The target was a DUF3806 domain-containing protein from Acidobacteriota.

Target sequence: MSDVRKRLESASFPDLGAMMEGYAQGAVETAQRDFRQTLDNSPDSVDVLDEILVMVGESPDRDLDYEVRLWGSYLGEIIRLRYAGSWEMTQYPGGTVAVPAVNVRGSRLFPLMKVYRRLTAGEEEDLRSFYNMVTERLGRPAQVN

Starting minibinder sequence: EDLLEYLYFLEKKYGFDPGEVFDMDDEELKKMLKKKFPDSSPETIFQIYLFVRIFKQIIKHKR

Computed backbone of the complex, before any changes:
């Protein structure tokens, strides 16, 4: 078990947002340490993350539950920061319990479940298509000059 | 809080003991979920586990 994983799983957080930020920072650290890749919160880093998920999906030692919290929180954080969104617990469509969602101007996005599908269903669930759909629906970022 | 209320809803609906869950390690938790929900899809079990993990790490902070 990595030092990043030990730190994250032994931590406590005051709320969902803090937990997602912590796991997303852990994703940045893991990308650098284990994959020699930089996750810099840019839109282009979505493609970097997708490449990492190919390698994670091929690993026989992966813990799917942890990997989804790690990489899904990063995907959600880049969207939250770009569009001034917020984390909330919301029921996934067709699901039975609330899971983390990023709320952006009333739209609920489920980046952890997106990563779950990327890892379990493979390349047809690519992250670039998801991110492009998000930007198409939401238009310009909140912080445009 | 909304998380605590939702956890108590799951207790009523699914027989989930929040106090017992708080004390479980990951292996105990995964075993318990498979026992309680033997007919549920892997995605459903994953979602319940995700919810419980979030509960544990947030509630731990508030205790």
């Amino acid at each position: 078990m990595s030092d990043v994983r030990k730190r994250l799983e032994s931590a406590s957080f005051p709320d969902l947002g803090a937990m997602m930020e912590g796991y997303a920072q852990g994703a940045v650290e893991t990308a650098q340490r284990d994959f020699r890749q930089t996750l810099d919160n840019s839109p282009d880093s979505v493609d970097v993350l997708d490449e990492i998920l190919v390698m994670v999906g091929e690993s026989p030692d992966r813990d799917l539950d942890y990997e989804v919290r790690l990489w899904g929180s990063y995907l959600g954080e880049i969207i939250r920061l770009r569009y001034a969104g917020s984390w909330e617990m919301t029921q996934y469509p067709g699901g039975t319990v609330a899971v983390p969602a990023v709320n952006v101007r009333g739209s609920r996005l489920f980046p952890l479940m997106k990563v779950y599908r990327r890892l379990t269903a493979g390349e047809e669930e690519d992250l670039r298509s998801f991110y492009n759909m998000v930007t198409e629906r939401l238009g310009r970022p909140a912080q445009v000059n | 809080e909304d998380l605590l209320e939702y956890l108590y809803f799951l207790e009523k609906k699914y027989g989930f003991d929040p106090g017992e869950v708080f004390d479980m390690d990951d292996e105990e938790l995964k075993k318990m979920l498979k026992k309680k929900f033997p007919d549920s899809s892997p995605e459903t079990i994953f979602q319940i586990y995700l919810f419980v993990r979030i509960f544990k790490q947030i509630i731990k902070h508030k205790r």

All structures and binding changes described here came from a model's predictions, and none was measured.

## Mutant 1: D26R + I54W

Following D26R + I54W, predicted binding was greatly reduced, and the model could not place the binder reliably. Ile54, on the binder's fourth helix, had nestled among the target's Leu16, Met19, Met89 and Pro100, where tryptophan may have been too bulky. Replacing Asp26 removed a like charge near target Glu9, but any benefit could not be judged separately.

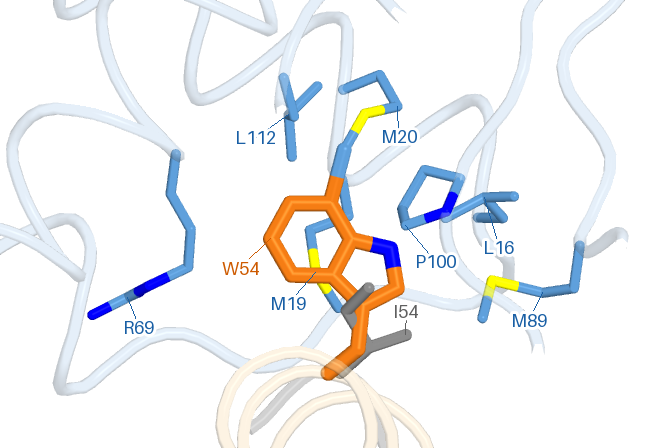
I54W is shown with the old side chain gray, the new one orange, and target residues including Leu16, Met19, Met89 and Pro100 blue. Only one of the repeated predictions is pictured each time, with dashes for its possible hydrogen bonds; only those that persist from model to model count as bonds in the text.

## Mutant 2: L10M + E43K

With L10M + E43K introduced, the model showed steady binding. Binder Lys43 lay against the target's Met113 and Tyr116, as glutamate had, and reached Tyr92 while losing a backbone hydrogen bond to Tyr116. The sign of the charge seemed to matter little here. Binder Leu10 had only grazed target Val97, and methionine made no lasting contact.

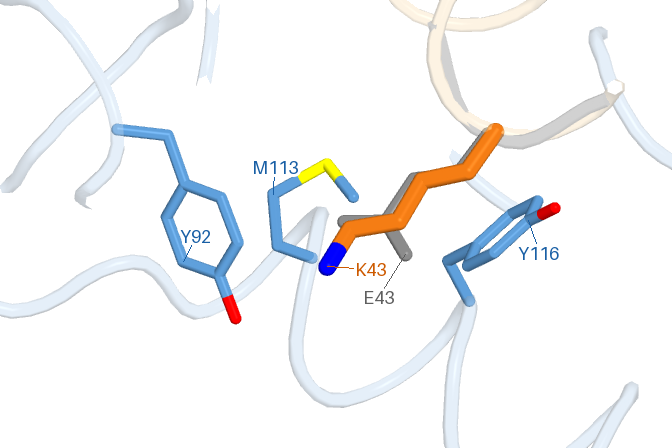
E43K is shown with target Tyr92, Met113 and Tyr116.

## Mutant 3: Y6L + I54V

According to the prediction, Y6L + I54V made the binder no better or worse at holding the target. On the first helix, Leu6 still touched target Ala98 but lost tyrosine's contact with Val97 and its hydrogen bonds to the Thr96 and Ala98 backbone. The shorter Val54 no longer reached target Pro100. Binder Leu3 newly met target Met89, perhaps compensating.

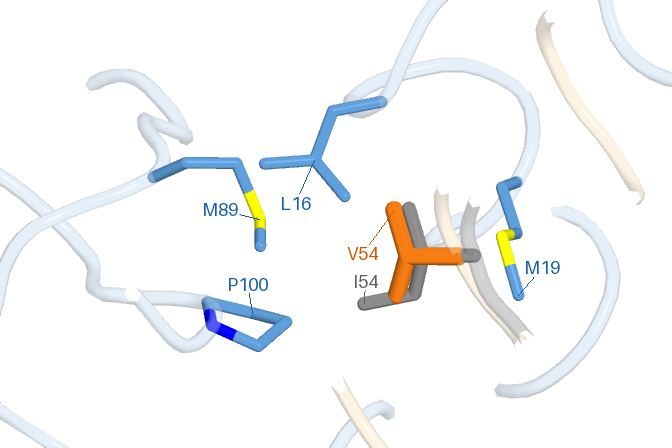
I54V is shown with target Leu16, Met19, Met89 and Pro100.

## Mutant 4: R53K + K62N

Per the model, R53K + K62N probably left recognition of the target intact. Like arginine, binder Lys53 formed a salt bridge with target Glu9 while lying near the like-charged Arg69, so the electrostatics changed little. Both lysine and asparagine at binder position 62 only brushed target Pro14.

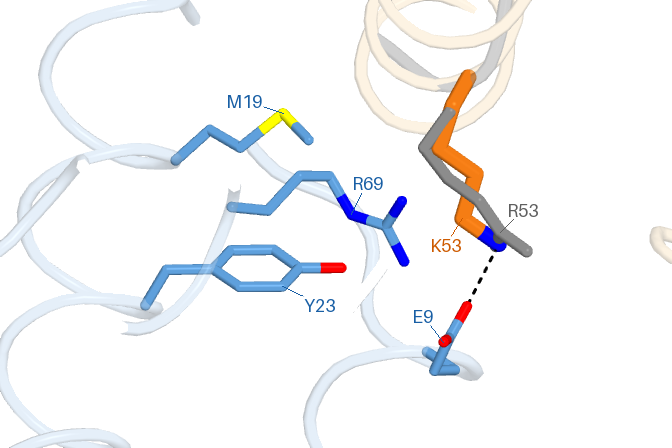
R53K is shown with target Glu9, Met19, Tyr23 and Arg69.

## Mutant 5: Q47H + I48Q

Following Q47H + I48Q, computed binding fell sharply. Binder His47 kept glutamine's contacts with the target's Val99 and Met113 and added Tyr92. Gln48 hydrogen-bonded to target Thr96 and rested on Val97, which isoleucine had hardly reached. These gains did not explain the result, a reminder that more contacts need not mean a better fit.

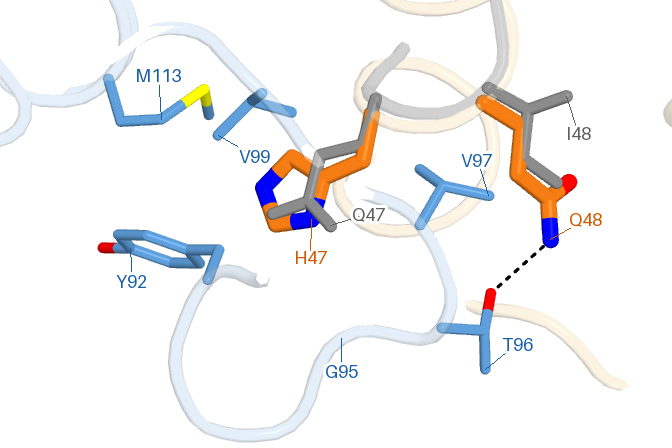
Q47H + I48Q is shown with target Tyr92, Thr96, Val97, Val99 and Met113.

## Mutant 6: K30E

Introducing K30E alone gave looser predicted binding. Lys30, on the binder's third helix, had formed salt bridges with the target's Asp63 and Asp65. Glutamate made no stable contact, presumably because this acidic patch repelled it. The bridge between binder Arg53 and target Glu9 also disappeared.

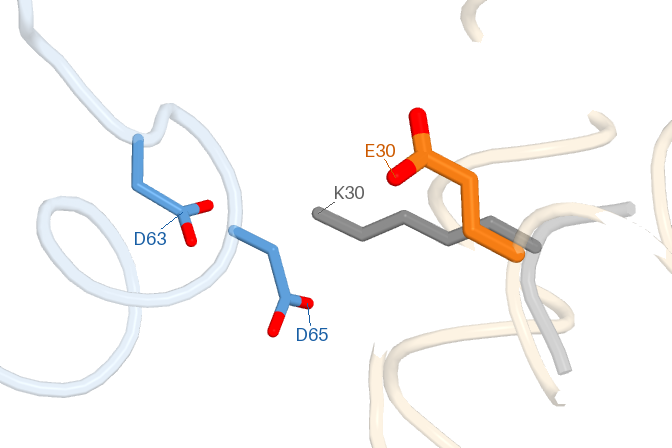
K30E is shown with target Asp63 and Asp65.

## Mutant 7: F46Y + I54Q

According to the prediction, F46Y + I54Q made the binder much worse at holding the target, leaving no trustworthy bound arrangement. Binder Phe46 had rested against the target's Asp65, Val68, Met113 and Tyr116, and Ile54 had occupied the nonpolar patch around Met19. Each replacement brought a polar group to a largely hydrophobic site. Burying such groups without hydrogen-bond partners is costly, so either could have been responsible.

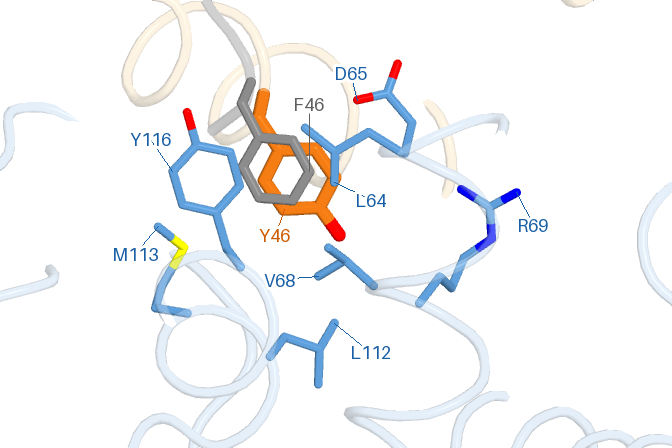
F46Y is shown with target residues including Asp65, Val68, Met113 and Tyr116.

## Mutant 8: F16L + R53K

Per the model, F16L + R53K probably enhanced recognition of the target, and this mutant became the best design so far. Binder position 16, in a loop, had no lasting target contact before or after. Lys53 kept the salt bridge to target Glu9 but packed less against Glu9 and Arg69 than arginine had. The contacts did not explain the gain. R53K had been neutral alongside K62N, hinting at an indirect role for F16L, though neither replacement was tested alone.

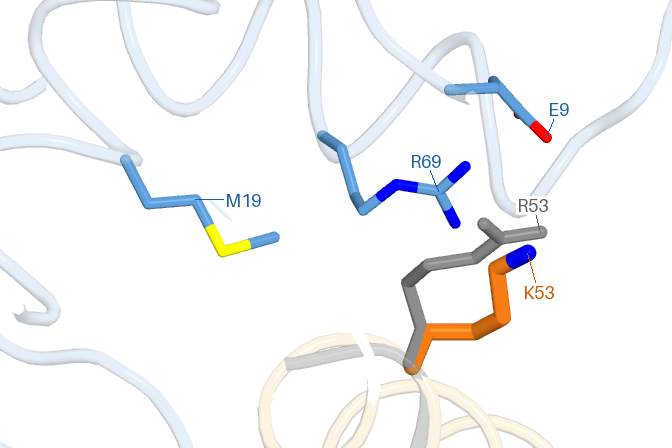
R53K is shown with target Glu9, Met19 and Arg69.

## Mutant 9: I54V

Following I54V, modelled binding was essentially unaltered from the best design so far. Valine again lost target Pro100 while keeping Leu16, Met19 and Met89. Tested alone, it suggested that this patch could accept a slightly smaller side chain that stayed branched and nonpolar. Ile54 was retained.

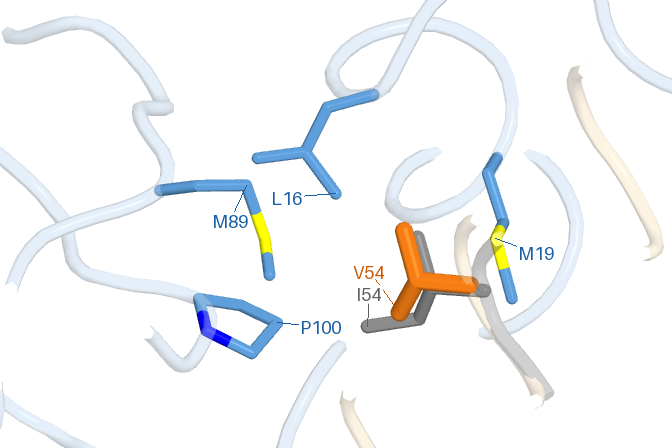
I54V is shown with target Leu16, Met19, Met89 and Pro100.

## Mutant 10: K13Q

With K13Q introduced, predicted binding held steady. Lys13, on the binder's first helix, had leaned on target Thr96, which glutamine scarcely reached. Neither that contact nor the positive charge appeared to contribute much.

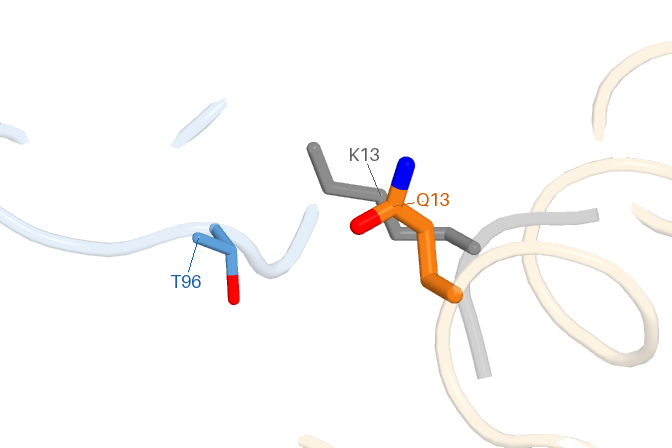
K13Q is shown with target Thr96.

## Mutant 11: E1G + K53D

According to the prediction, E1G + K53D made the binder worse at holding the target. The binder's first residue stayed clear of the interface in both forms. Asp53 exchanged lysine's salt bridge with target Glu9 for one with Arg69. That relieved one repulsion, but an acid near Glu9 may have introduced another. Position 53 was the likelier cause, though it was not isolated.

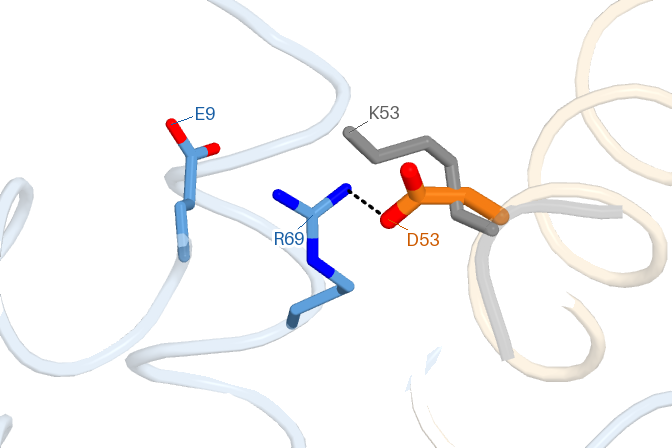
K53D is shown with target Glu9 and Arg69.

## Mutant 12: F46Y + Q47V

Per the model, F46Y + Q47V probably impaired recognition of the target severely. Binder Tyr46 lost the contact that phenylalanine by then made with target Leu64, and Val47 traded target Val97 for Tyr92. Binder Glu43 gained a hydrogen bond to Tyr92, while Ile54 lost target Leu16, suggesting that the helix had shifted. Tyr46 and replacements of Gln47 had each appeared in an earlier large loss, so both remained suspects.

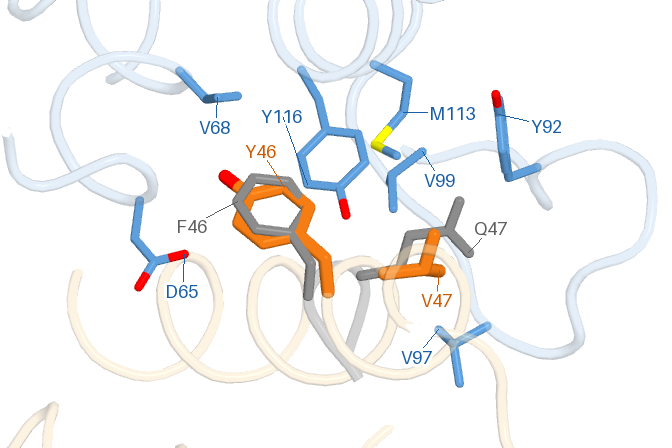
F46Y + Q47V is shown with target residues including Val68, Tyr92, Val99, Met113 and Tyr116.

## Mutant 13: E43M + F46I

Following E43M + F46I, predicted binding was about the same. Binder Ile46 kept the target's Leu64, Asp65 and Tyr116 but lost Val68 and Met113. Met43 also gave up Met113, while staying on Tyr116 and hydrogen-bonding to it through the backbone. An aromatic ring thus seemed dispensable at position 46, at least in this pairing, where the side chain remained nonpolar.

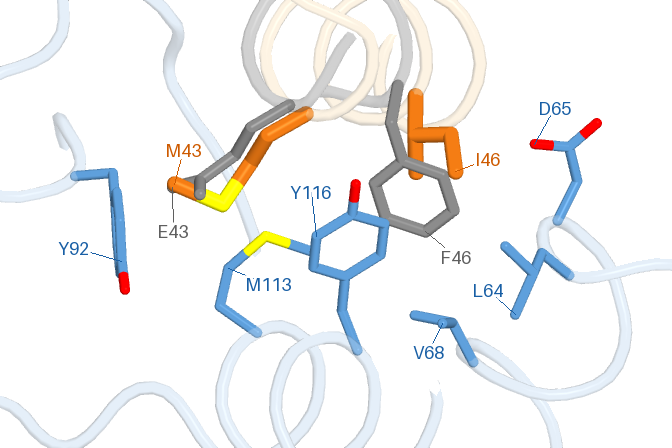
E43M + F46I is shown with target residues including Leu64, Asp65, Val68, Met113 and Tyr116.

## Mutant 14: F9D

Introducing F9D gave tighter predicted binding, and this mutant became the best design so far. Phe9, on the binder's first helix, had pressed against target Ala98, whereas aspartate made only glancing contact. No new interaction accounted for the gain. Removing the large ring may have let the helix settle more comfortably beside the target.

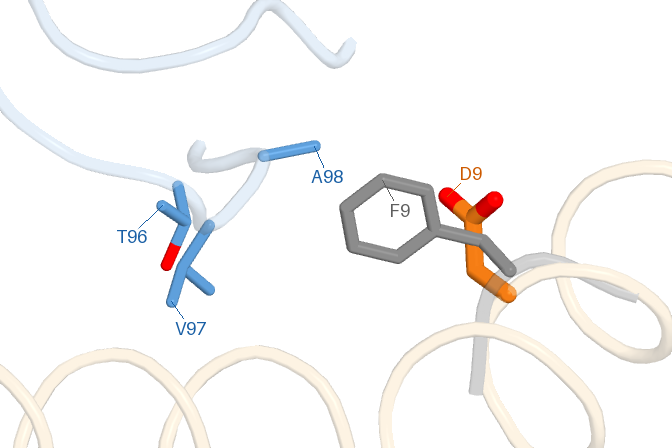
F9D is shown with target Thr96, Val97 and Ala98.

## Mutant 15: K53M + H61A

According to the prediction, K53M + H61A weakened the binder's hold on the target. Binder His61 had hydrogen-bonded to target Ser12 and covered the loop from Ser12 to Pro14, which alanine could hardly reach. Met53 stayed against target Arg69 without the repulsion of lysine, whose bridge to Glu9 was already absent. Binder Phe46 also lost target Leu64. Uncovering the loop was a plausible cause, but the replacements were not separated.

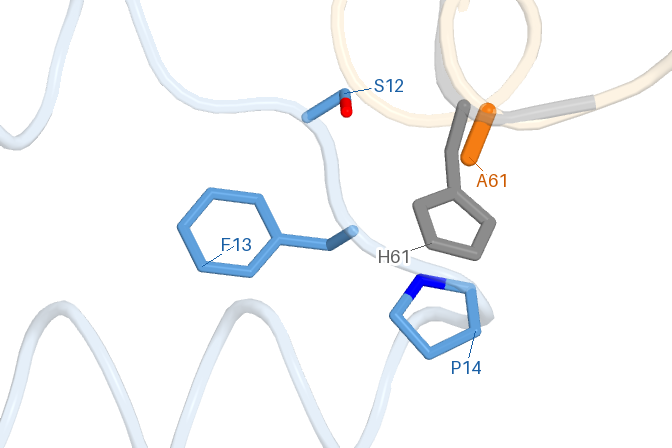
H61A is shown with target Ser12, Phe13 and Pro14.

## Mutant 16: Y49F + K62H

Per the model, Y49F + K62H probably improved recognition of the target, making this mutant the best design so far. Binder Phe49 lay against target Asp65 just as tyrosine had. His62 kept lysine's hydrogen bond to the backbone of target Pro14 and also packed against that residue, as flat rings often do with proline. Binder Ile58 gained contact with target Leu16, although His61 lost its hydrogen bond to Ser12. Closer packing at the helix end may have helped, but the credit belonged to the pair.

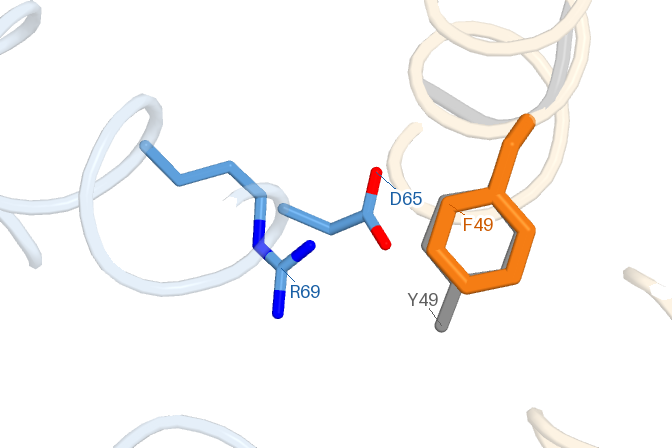
Y49F is shown with target Asp65 and Arg69.

## Mutant 17: L33I + I58V

Following L33I + I58V, computed binding was reduced. Binder Ile58 had reached the target's Asp15 and Leu16, while the shorter valine kept only Asp15. Position 33, on the binder's third helix, had no lasting target contact in either form. Lost hydrophobic packing was one possible cause, and a disturbance within the binder from Ile33 was another.

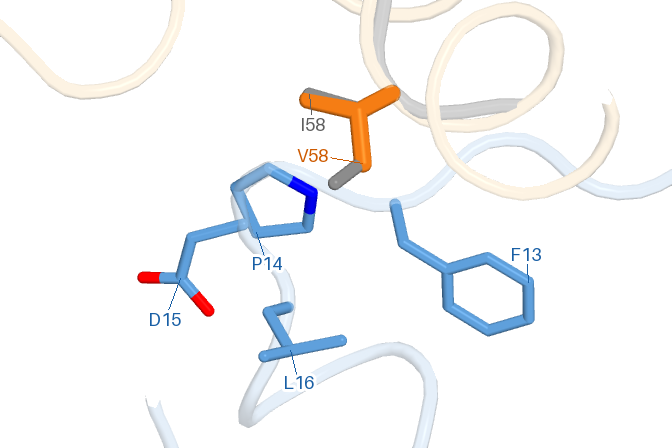
I58V is shown with target Phe13, Pro14, Asp15 and Leu16.

## Mutant 18: D23N + I59K

With D23N + I59K introduced, the model showed steady binding. Neither binder position engaged the target before or after, which probably explained the tolerance. Binder Ile58 lost target Leu16 here too, so that loss alone was unlikely to account for the previous mutant's decline.

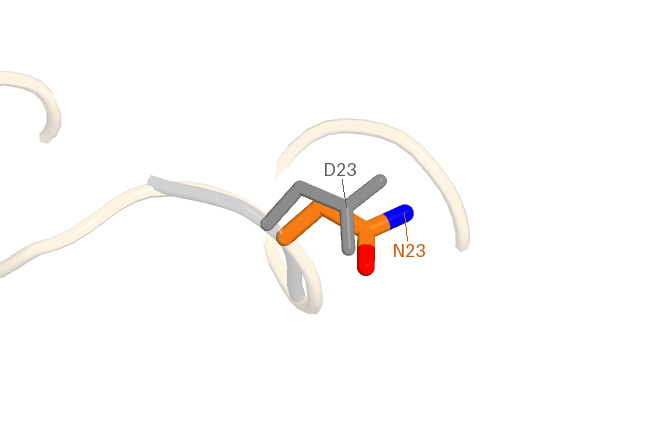
D23N is shown with no target residue close enough to be drawn.

## Mutant 19: F49K + I58R

According to the prediction, F49K + I58R made the binder worse at holding the target. Binder Lys49 formed a salt bridge with target Asp65, but Lys30 lost its bridges to Asp63 and Asp65, perhaps through competition between the lysines. Arg58 left target Leu16 and hydrogen-bonded to the backbone of Phe13 and Pro14. Binder Lys53 regained its bridge to target Glu9, and Gln47 reached Tyr92. The new interactions apparently did not repay what was displaced.

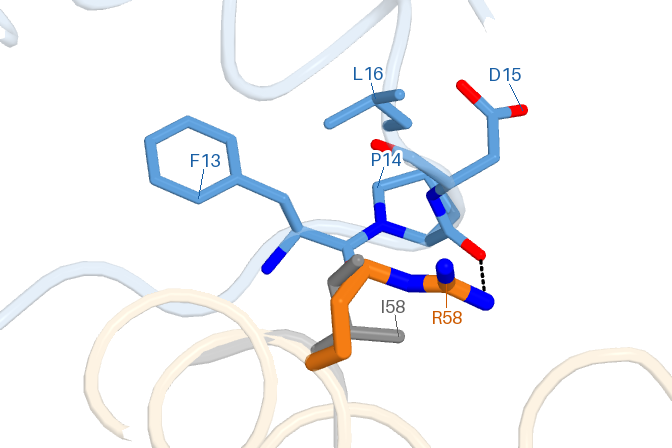
I58R is shown with target Phe13, Pro14, Asp15 and Leu16.

## The final design

Mutant 16 was the best overall, carrying F9D + F16L + Y49F + R53K + K62H. Its predicted binding was far better than the starting design's, and the model was confident in its interface.

Final sequence: EDLLEYLYDLEKKYGLDPGEVFDMDDEELKKMLKKKFPDSSPETIFQIFLFVKIFKQIIKHHR

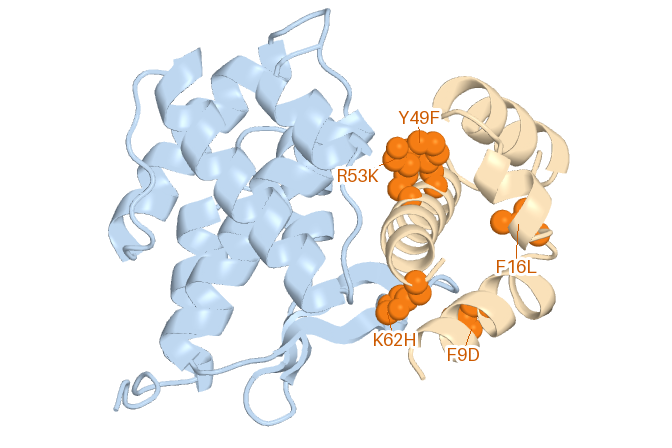
The final complex is shown with the target pale blue, the binder pale orange, and side chains that differ from the start as orange spheres.

## What this target wanted from a binder

The predictions favored a long helix, the binder's fourth, presenting nonpolar side chains along the target. Position 54 accepted isoleucine or valine against the target's Leu16, Met19 and Met89, and position 46 accepted phenylalanine or isoleucine near Leu64 and Tyr116. Binder Leu50 and Phe51 packed between these sites, and Gln57 hydrogen-bonded to target Tyr23 and nearby backbone, but none of these was varied.

Around that core, the favored design had Lys30 facing the target's Asp63 and Asp65, Gln47 against Val99 and Met113, and Ile58, His61 and His62 along the stretch from Ser12 to Leu16. It also had phenylalanine at 49 and lysine at 53, although these were adopted only in pairs. Aspartate was preferred to phenylalanine at binder position 9, while positions 13, 23, 43 and 59 tolerated the changes tried.

The clearest thing to avoid was an acid at binder position 30. On evidence from paired replacements only, the predictions also argued against tryptophan or glutamine at 54, tyrosine at 46, replacing Gln47 or Ile58, aspartate at 53, alanine at 61, and a lysine at 49 that could compete with Lys30.